# Editing a nanobody against a hotdog fold thioesterase

The target was a hotdog fold thioesterase from Flavobacteriia.

Target sequence: METLEITYTDVGDNFMTASMPVTSKVHQPDGVLNGGATVALAESLGGAASHVFVDTSKYLVRGVEIAANHLKSVRSGHVHAKAVLLHKGRTLQLWDIKVTDDEGNLISVVKLTNILLPKS

Starting nanobody (both chains numbered sequentially): QVQLQESGGGLVQSGGSLRLSCAASRNISRFDFMGWYRQAPGNQRELVASIFGNGVTNYVDSVKGRFTISRDIAENTVYLQMNSLNPEDTAVYYCKGFIQRGFTITFYWGKGTQVTVSS

Here is the predicted structure of the unmutated complex.
Amino acid sequence: METLEITYTDVGDNFMTASMPVTSKVHQPDGVLNGGATVALAESLGGAASHVFVDTSKYLVRGVEIAANHLKSVRSGHVHAKAVLLHKGRTLQLWDIKVTDDEGNLISVVKLTNILLPKS
Amino acid sequence: QVQLQESGGGLVQSGGSLRLSCAASRNISRFDFMGWYRQAPGNQRELVASIFGNGVTNYVDSVKGRFTISRDIAENTVYLQMNSLNPEDTAVYYCKGFIQRGFTITFYWGKGTQVTVSS
């Protein structure tokens, strides 16, 4: 999974979105989207969102945990991820990331926890 | 090794306009995101306006209708047109962008340009 073709598509006050094509590059052998590729999309989006909304001149952003539930198979088209900031604490951020297909059906739900470490 | 350099800041009276420029040392079409941030004294840097690689733009509510982000790919420059300025807009303005390669996201900051709006 060296090239996922992730495109960041929107940003708002507490959210960011991205999409990824579902091609043979991200299929598992039975021709459906690999759950690992979906997690990679979510982690990339959550990392980008954290870096967009955190003052990275003062803080390092480090991933602590990512947990995913895969709900529906997808064979083609695109998947669309929306990361919404659920909690912004002094040292922790929690992102809720929902992944949908082209018809808006929920494909996966992901929670991403990041820690904010002060730069020296 | 991308470098970002802001210019166009200065002192302006309330109601005035300024145009900020962010010149990149390399092709800006490679950026997945470019944005303008500002930092008033005592505050953290906050996003003001952004433009994605696909050209979609976004603004925070406090600047909608007054500020416009744009880019000129041929000149490797991102602009922030700031109209109807008020003293609340006083801050150091920073350009930021990121480029994603595989799983790695690399961020670049400019050094900032001061905007001061007098009443």

Structures and outcomes alike were computed, not measured, with each edit's effect inferred from the quality of a predicted interface.

## Step 1: F52N and I105V

In the starting nanobody, the first reference, F52 in CDR2 lay across target strand residues Y8 to V11, and I105 in CDR3 touched target helix residue A48. Changing them to asparagine and valine was predicted to be strongly deleterious. The variant could not be placed reliably on the target. Both edits removed nonpolar surface, a plausible cause, though their effects could not be separated.

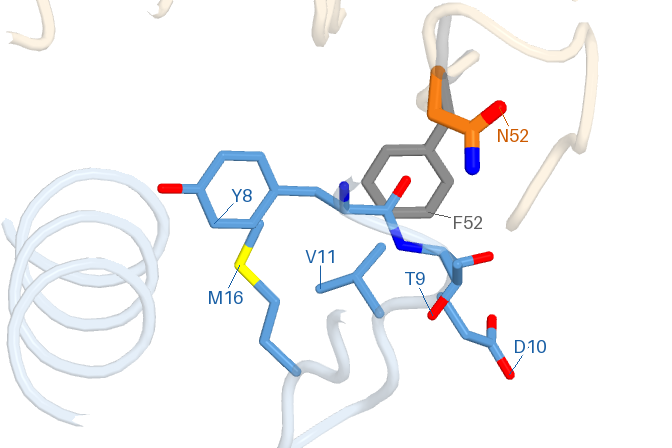
F52N overlaid on the reference pose, with the old side chain gray, the new one orange, and target Y8 to V11 and M16 blue. Only one of the repeated predictions is pictured each time, with dashes for its possible hydrogen bonds; the text counts only contacts that most of the models share.

## Step 2: N58Y and I105L

The binder's N58, in CDR2, hydrogen-bonded to target D10 and the backbone of V11, while I105 rested on target A48. Tyrosine and leucine here were expected to enhance affinity greatly, and the variant became the reference.

Y58 lay against target V11 and G12 and hydrogen-bonded to D13, and L105 reached target Y8 as well as A48. Binder framework residues Q44 and R45 also engaged the target loop at D55 and S57. Broader coverage of the surface probably helped, but neither edit could be credited alone.

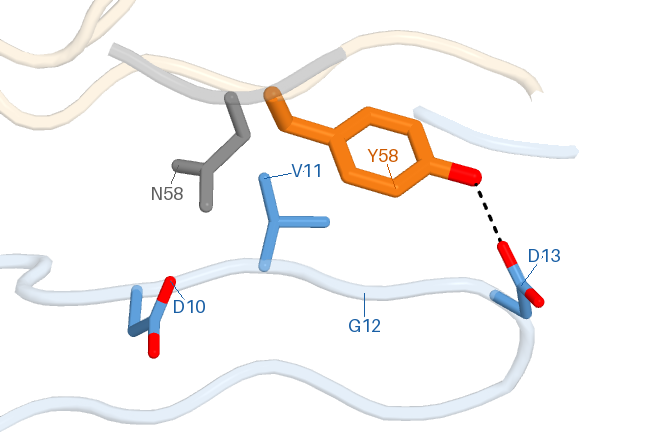
N58Y beside target D10, V11, G12 and D13.

## Step 3: F98E

The CDR3 residue F98, which sat against target Y8 and A48, became glutamate. This scored far below the reference, and no dependable binding arrangement emerged. Burying a carboxylate costs it its surrounding water, and this largely nonpolar patch probably offered little in return.

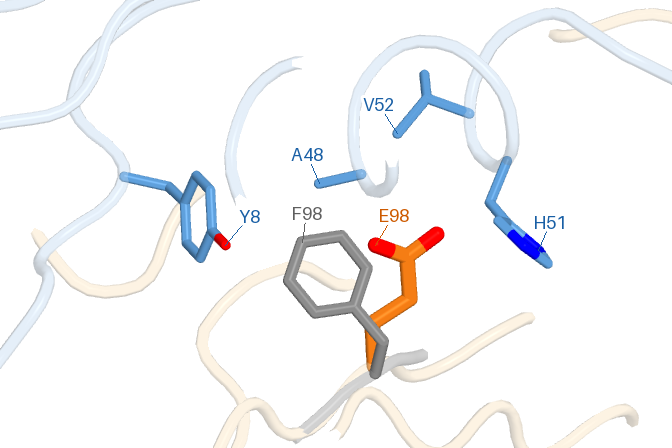
F98E overlaid on the reference pose, near target Y8, A48, H51 and V52.

## Step 4: Y58K and F98L

Lysine replaced the binder's Y58, which covered target V11 to D13, and leucine replaced F98, next to target Y8 and A48. The pair came out far behind in the prediction. K58 formed a salt bridge with target D10, but L98 kept only target A48, and the framework contacts gained in step 2 disappeared. The new charge pair apparently could not make up for what the rings had supplied.

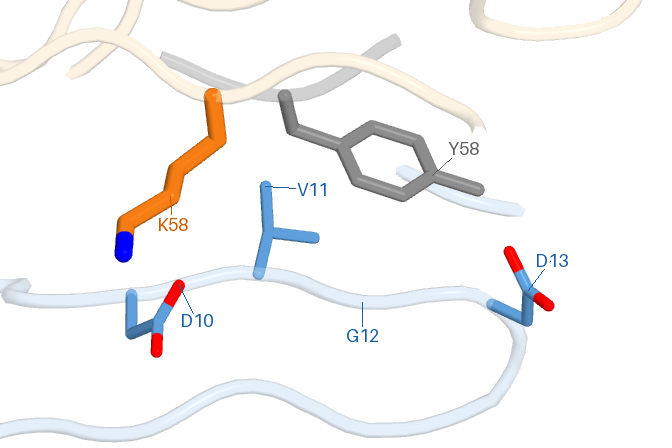
Y58K with target residues D10 to D13.

## Step 5: F33W and F52W

Tryptophan went into CDR1 at F33, which touched target V52, and into CDR2 at F52, which met target Y8 to V11 and M16. A large reduction in affinity was predicted. Both new rings kept the old partners, yet binder Q44, R45 and F98 lost packing against target D55, S57 and A48, respectively. The extra bulk may have shifted how the whole nanobody sat.

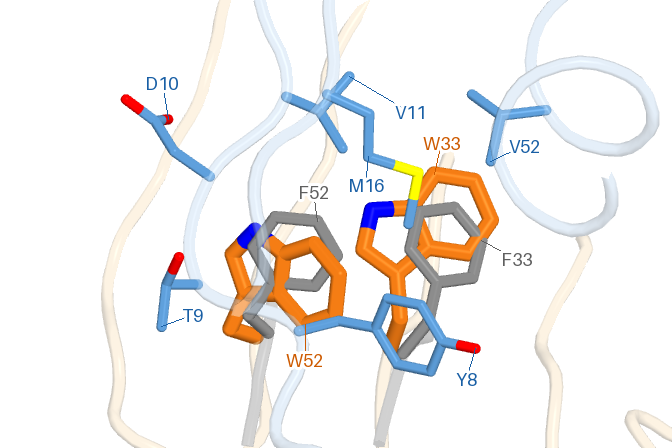
F52W and F33W with target Y8 to V11, M16 and V52.

## Step 6: N54Y

N54 in CDR2 hydrogen-bonded to the backbone of target T9. With tyrosine there, the design scored below the reference. Y54 found no consistent partner, suggesting that the short amide reached a backbone group that the long ring could not use.

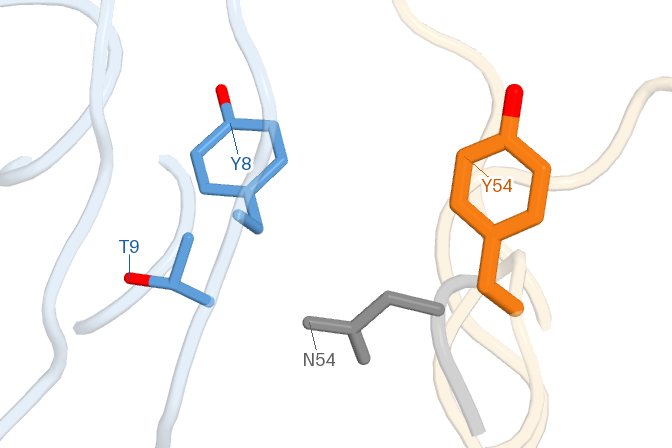
N54Y near target Y8 and T9.

## Step 7: Y58I and L105K

This step changed the binder's Y58, along target V11 to D13, and L105, against target Y8 and A48. Isoleucine and lysine were predicted to be highly deleterious together. The modelled complex was too uncertain to read, so losing the tyrosine and bringing charge to a nonpolar patch both remained possible causes.

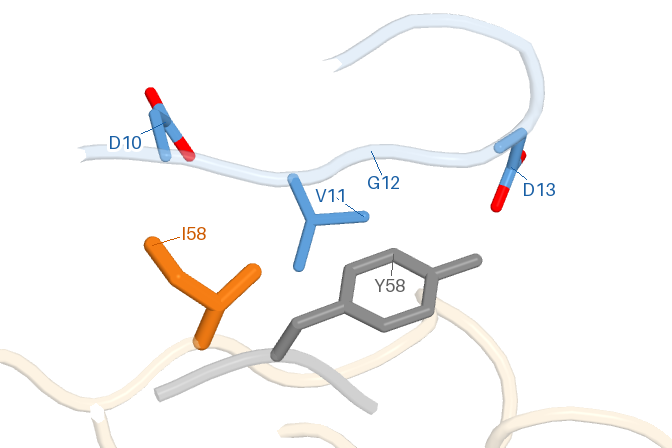
Y58I beside target D10 to D13.

## Step 8: S50R and F103I

S50 in CDR2 only grazed target V11, whereas F103 in CDR3 leaned on target L4 and A40. Substituting arginine and isoleucine put the variant far behind in the prediction, without a trustworthy placement. Arginine may have been too large for the serine's space, or isoleucine may have lacked the ring's reach.

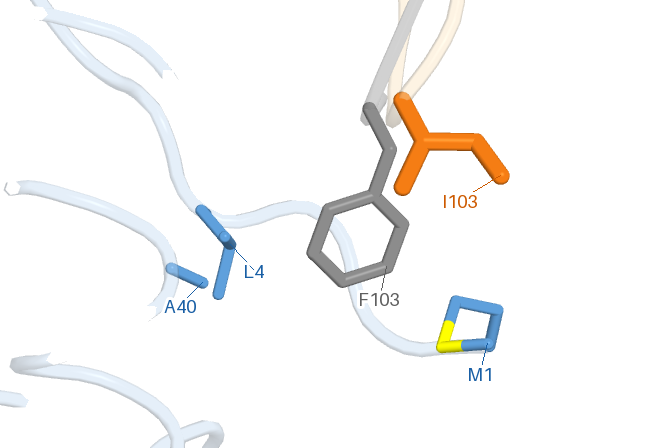
F103I overlaid on the reference pose, with target M1, L4 and A40.

## Step 9: V56H

Histidine replaced V56, a CDR2 residue in marginal contact with target T9 and D10. The edit was predicted to be neutral and was not kept. H56 hydrogen-bonded to the backbone of target T9, and binder F98 picked up target M16. A hydrogen bond at an interface's edge may merely replace one to water.

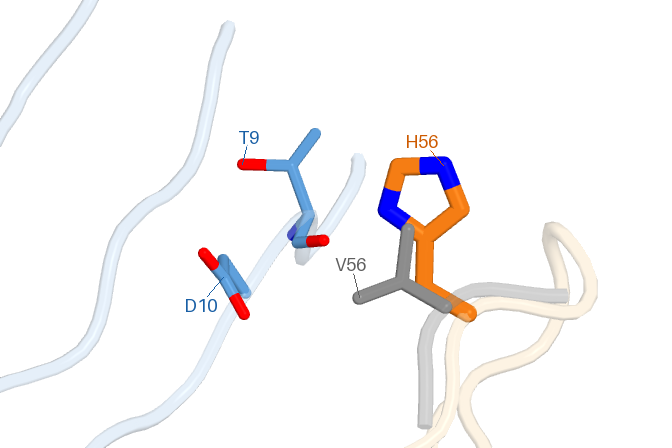
V56H next to target T9 and D10.

## Step 10: D32F and L105R

D32 in CDR1 brushed target I6 and Y8, and the binder's L105 contacted target Y8 and A48. Phenylalanine and arginine in their places were expected to reduce affinity sharply. F32 settled against target Y8, while R105 turned toward target G47 and H51 and formed a salt bridge with E43. Binder F98 lost target Y8, and F103 lost target L4, so accommodating the arginine may have disturbed the rest of CDR3.

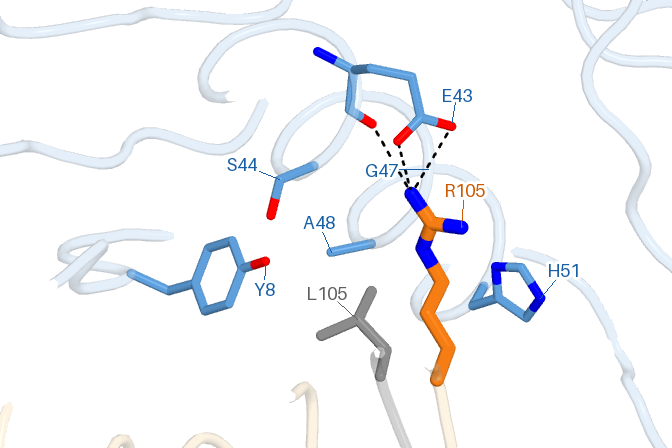
L105R among target Y8, E43, S44, G47, A48 and H51.

## Step 11: F103M

The binder's F103, against target L4 and A40, became methionine. The variant scored about level with the reference, which stayed in place. M103 retained target A40 but not L4, suggesting that a flexible hydrophobic chain could stand in for the ring.

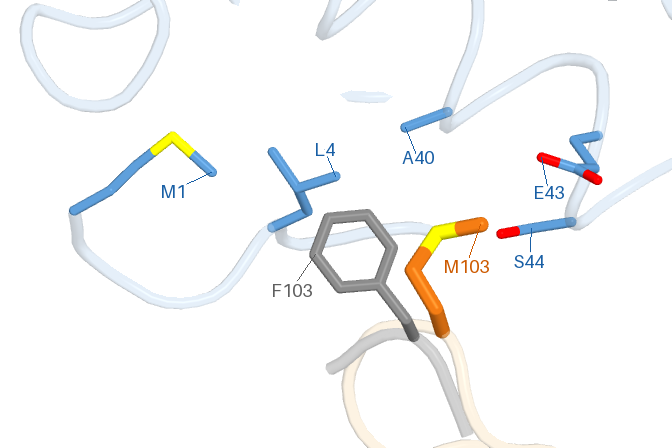
F103M with target M1, L4, A40, E43 and S44.

## Step 12: N54D and L105Y

Aspartate replaced binder N54, the partner of target T9's backbone, and tyrosine replaced L105, beside target Y8 and A48. The prediction placed this pair far behind and gave no reliable complex. Aspartate normally cannot donate a hydrogen bond as asparagine does, and tyrosine needs more room than leucine; either could have mattered.

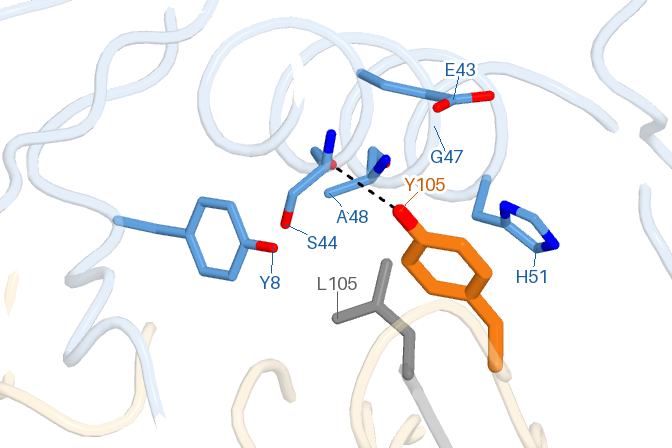
L105Y near target Y8, E43, S44, G47, A48 and H51.

## Step 13: Y58I and Q100L

The binder's Y58 spanned target V11 to D13, and Q100 in CDR3 both touched and hydrogen-bonded to target Y8. Making them isoleucine and leucine was predicted to be severely deleterious. The nanobody's position was left uncertain. Each edit removed a hydrogen-bonding group, which may have contributed, but Y58I again came with a partner and could not be judged alone.

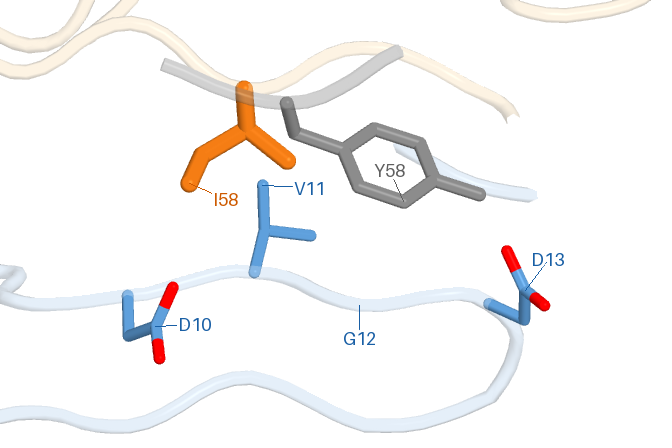
Y58I with target D10, V11, G12 and D13.

## Step 14: L105Y

Here tyrosine alone replaced binder L105, the neighbor of target Y8 and A48. It was expected to reduce affinity. Y105 lay along target G47, A48 and H51 and hydrogen-bonded to the backbone of S44, but binder F98 and F103 traded target Y8 and L4 for V52 and E43. As in step 10, a larger residue seemed to gain contacts at its neighbors' expense. The loss was milder than in step 12, implying that N54D had added harm there.

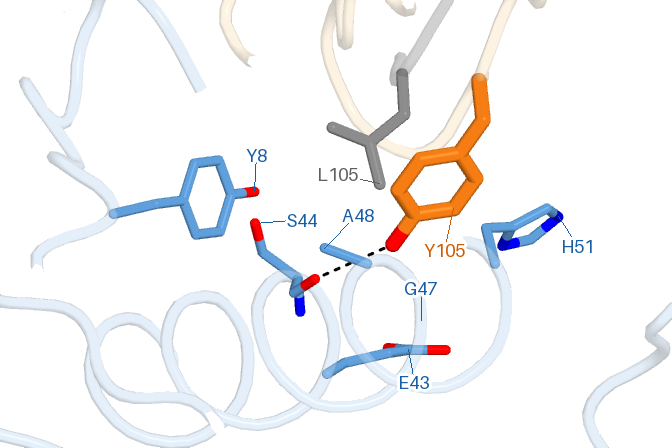
L105Y alongside target Y8, S44, G47, A48 and H51.

## Step 15: F52L and Q100E

Leucine replaced binder F52, over target Y8 to V11 and M16, and glutamate replaced Q100, which hydrogen-bonded to target Y8. The pair came out ahead in the prediction and became the reference.

L52 still covered target Y8 to V11, while binder F98 took up target M16 and L105 added target G47. E100 hydrogen-bonded to both Y8 and S44 of the target. The smaller leucine may have allowed a closer fit, or the glutamate's polar partners may have mattered more; neither edit was tested alone.

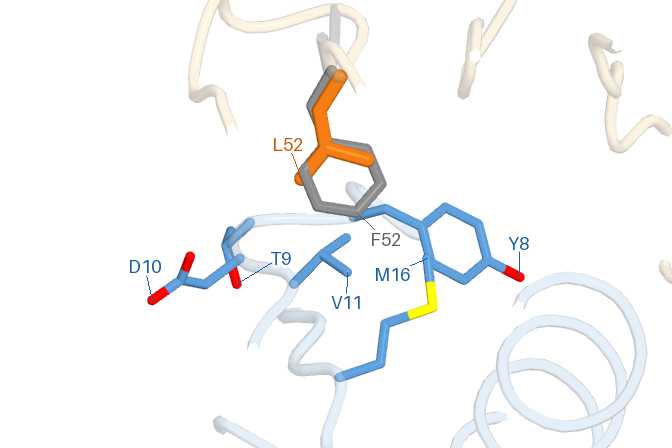
F52L against target Y8 to V11 and M16.

## Step 16: L52I and K96R

The binder's L52 lay over target Y8 to V11, and K96 in CDR3 hydrogen-bonded to target T56 and the backbone of H51. Isoleucine and arginine were predicted to make little difference and were not carried forward. R96 preserved the lysine's bonds, while I52 kept only target T9 and D10. Gains elsewhere may have compensated, as binder F33, F98 and W109 reached target V11, V52 and T56, respectively.

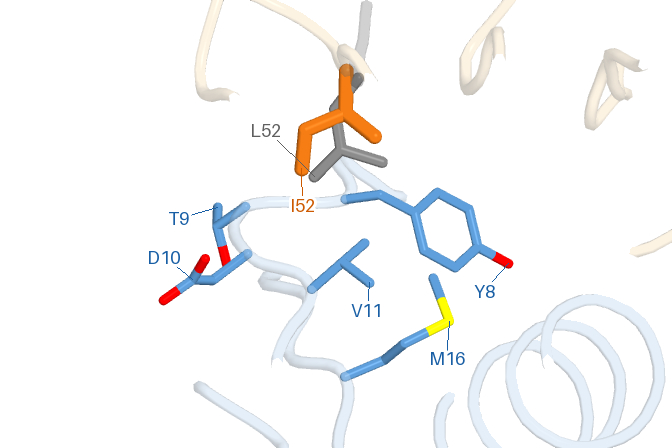
L52I with target Y8 to V11 and M16.

## Step 17: Y58D and F103Y

Binder Y58, along target V11 to D13, became aspartate, and F103, among target L4, I6 and A40, became tyrosine. The variant scored far below the reference and had no well-defined placement. Aspartate may have been repelled by target D10 and D13, and the added hydroxyl may have suited its nonpolar surroundings poorly.

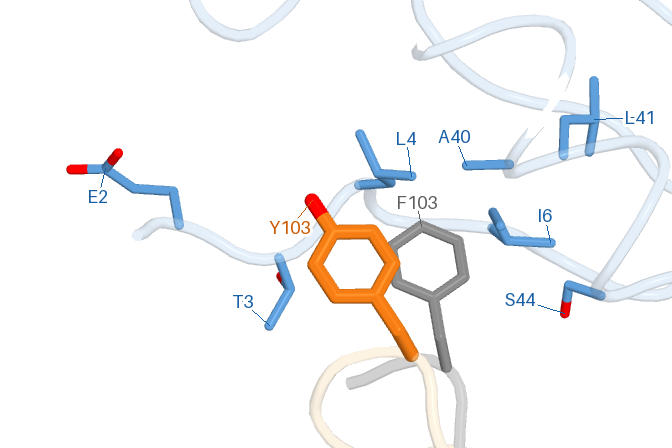
F103Y among target residues including L4, I6, A40, L41 and S44.

## Step 18: G102N

G102 in CDR3 had no lasting contact with the target. Asparagine there was predicted to be beneficial, and this variant became the reference. N102 only skimmed target T3 and L4, but neighboring F103 gained target M20. The direct contacts hardly explained the improvement, so the edit may have acted through loop shape, since asparagine restricts the backbone more than glycine.

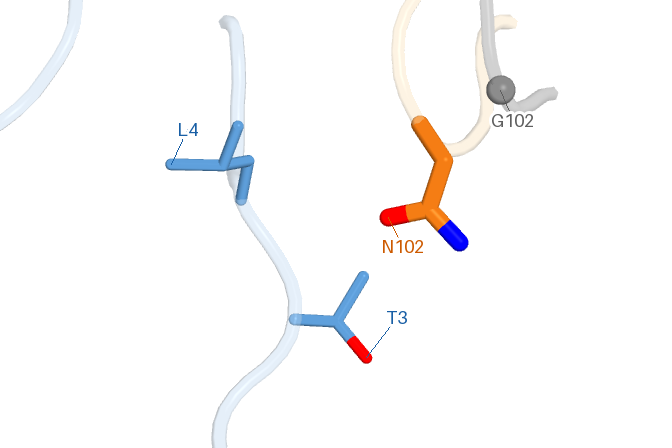
G102N near target T3 and L4.

## Step 19: K96L and F98Y

Binder K96 hydrogen-bonded to the backbone of target H51, and F98 nestled among target Y8, M16 and A48. With leucine and tyrosine, the design came out behind in the prediction and was set aside. L96 lost the bond and scarcely reached target T56, while Y98 contacted target A48 and V52. Despite some gains nearby, binder E100 lost packing against target I6 and Y8, and Y37 against target V52. The missing bond and the displaced ring were both plausible causes.

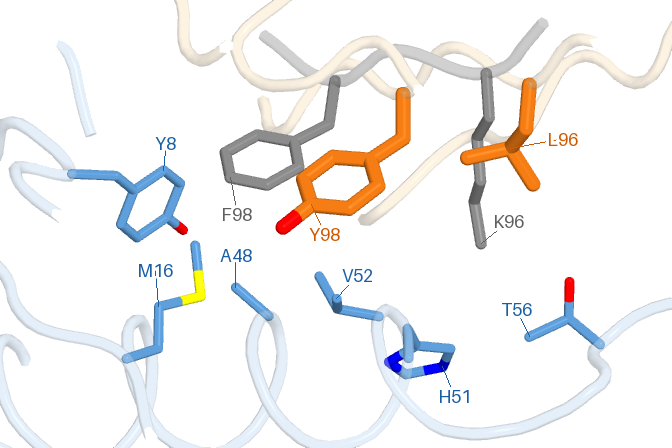
F98Y and K96L with target Y8, M16, A48, H51, V52 and T56.

## The final design

The best design came from step 18. It carried F52L, N58Y, Q100E, G102N and I105L, scored far above the start, and had a confidently predicted interface.

Final sequence: QVQLQESGGGLVQSGGSLRLSCAASRNISRFDFMGWYRQAPGNQRELVASILGNGVTYYVDSVKGRFTISRDIAENTVYLQMNSLNPEDTAVYYCKGFIERNFTLTFYWGKGTQVTVSS

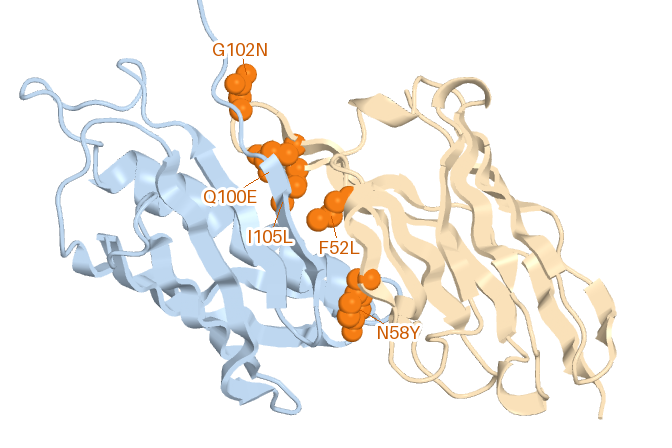
The whole final complex, with the target pale blue, the binder pale orange, and side chains that differ from the start as orange spheres.

## What this target wants from a binder

The predictions favored a hydrophobic CDR3 with closely fitted side chains: F98 against target Y8, M16 and A48, L105 against target G47 and A48, and F103 among target L4, I6, M20 and A40. Methionine was tolerated at binder position 103, and asparagine was preferred to glycine at 102. Polar support came from E100, bonded to target Y8, and from lysine or arginine at 96, bonded to the backbone of target H51.

Along target Y8 to D13, the favored CDR2 had a medium-sized hydrophobic residue at 52, asparagine at 54 and tyrosine at 58, although positions 52 and 58 were only edited in pairs with others. Binder F33 and Y37 at target V52, F107 at target H51, and framework residues 43 to 45 along the target's D55 to K58 loop extended the interface.

The predictions argued most directly against glutamate at binder position 98 and tyrosine at 54 or 105. With the uncertainty of paired edits, they also disfavored positive charge at 105, tryptophans at 33 and 52, and giving up Y58. New salt bridges and hydrogen bonds brought no predicted benefit in variants that lost the surrounding packing.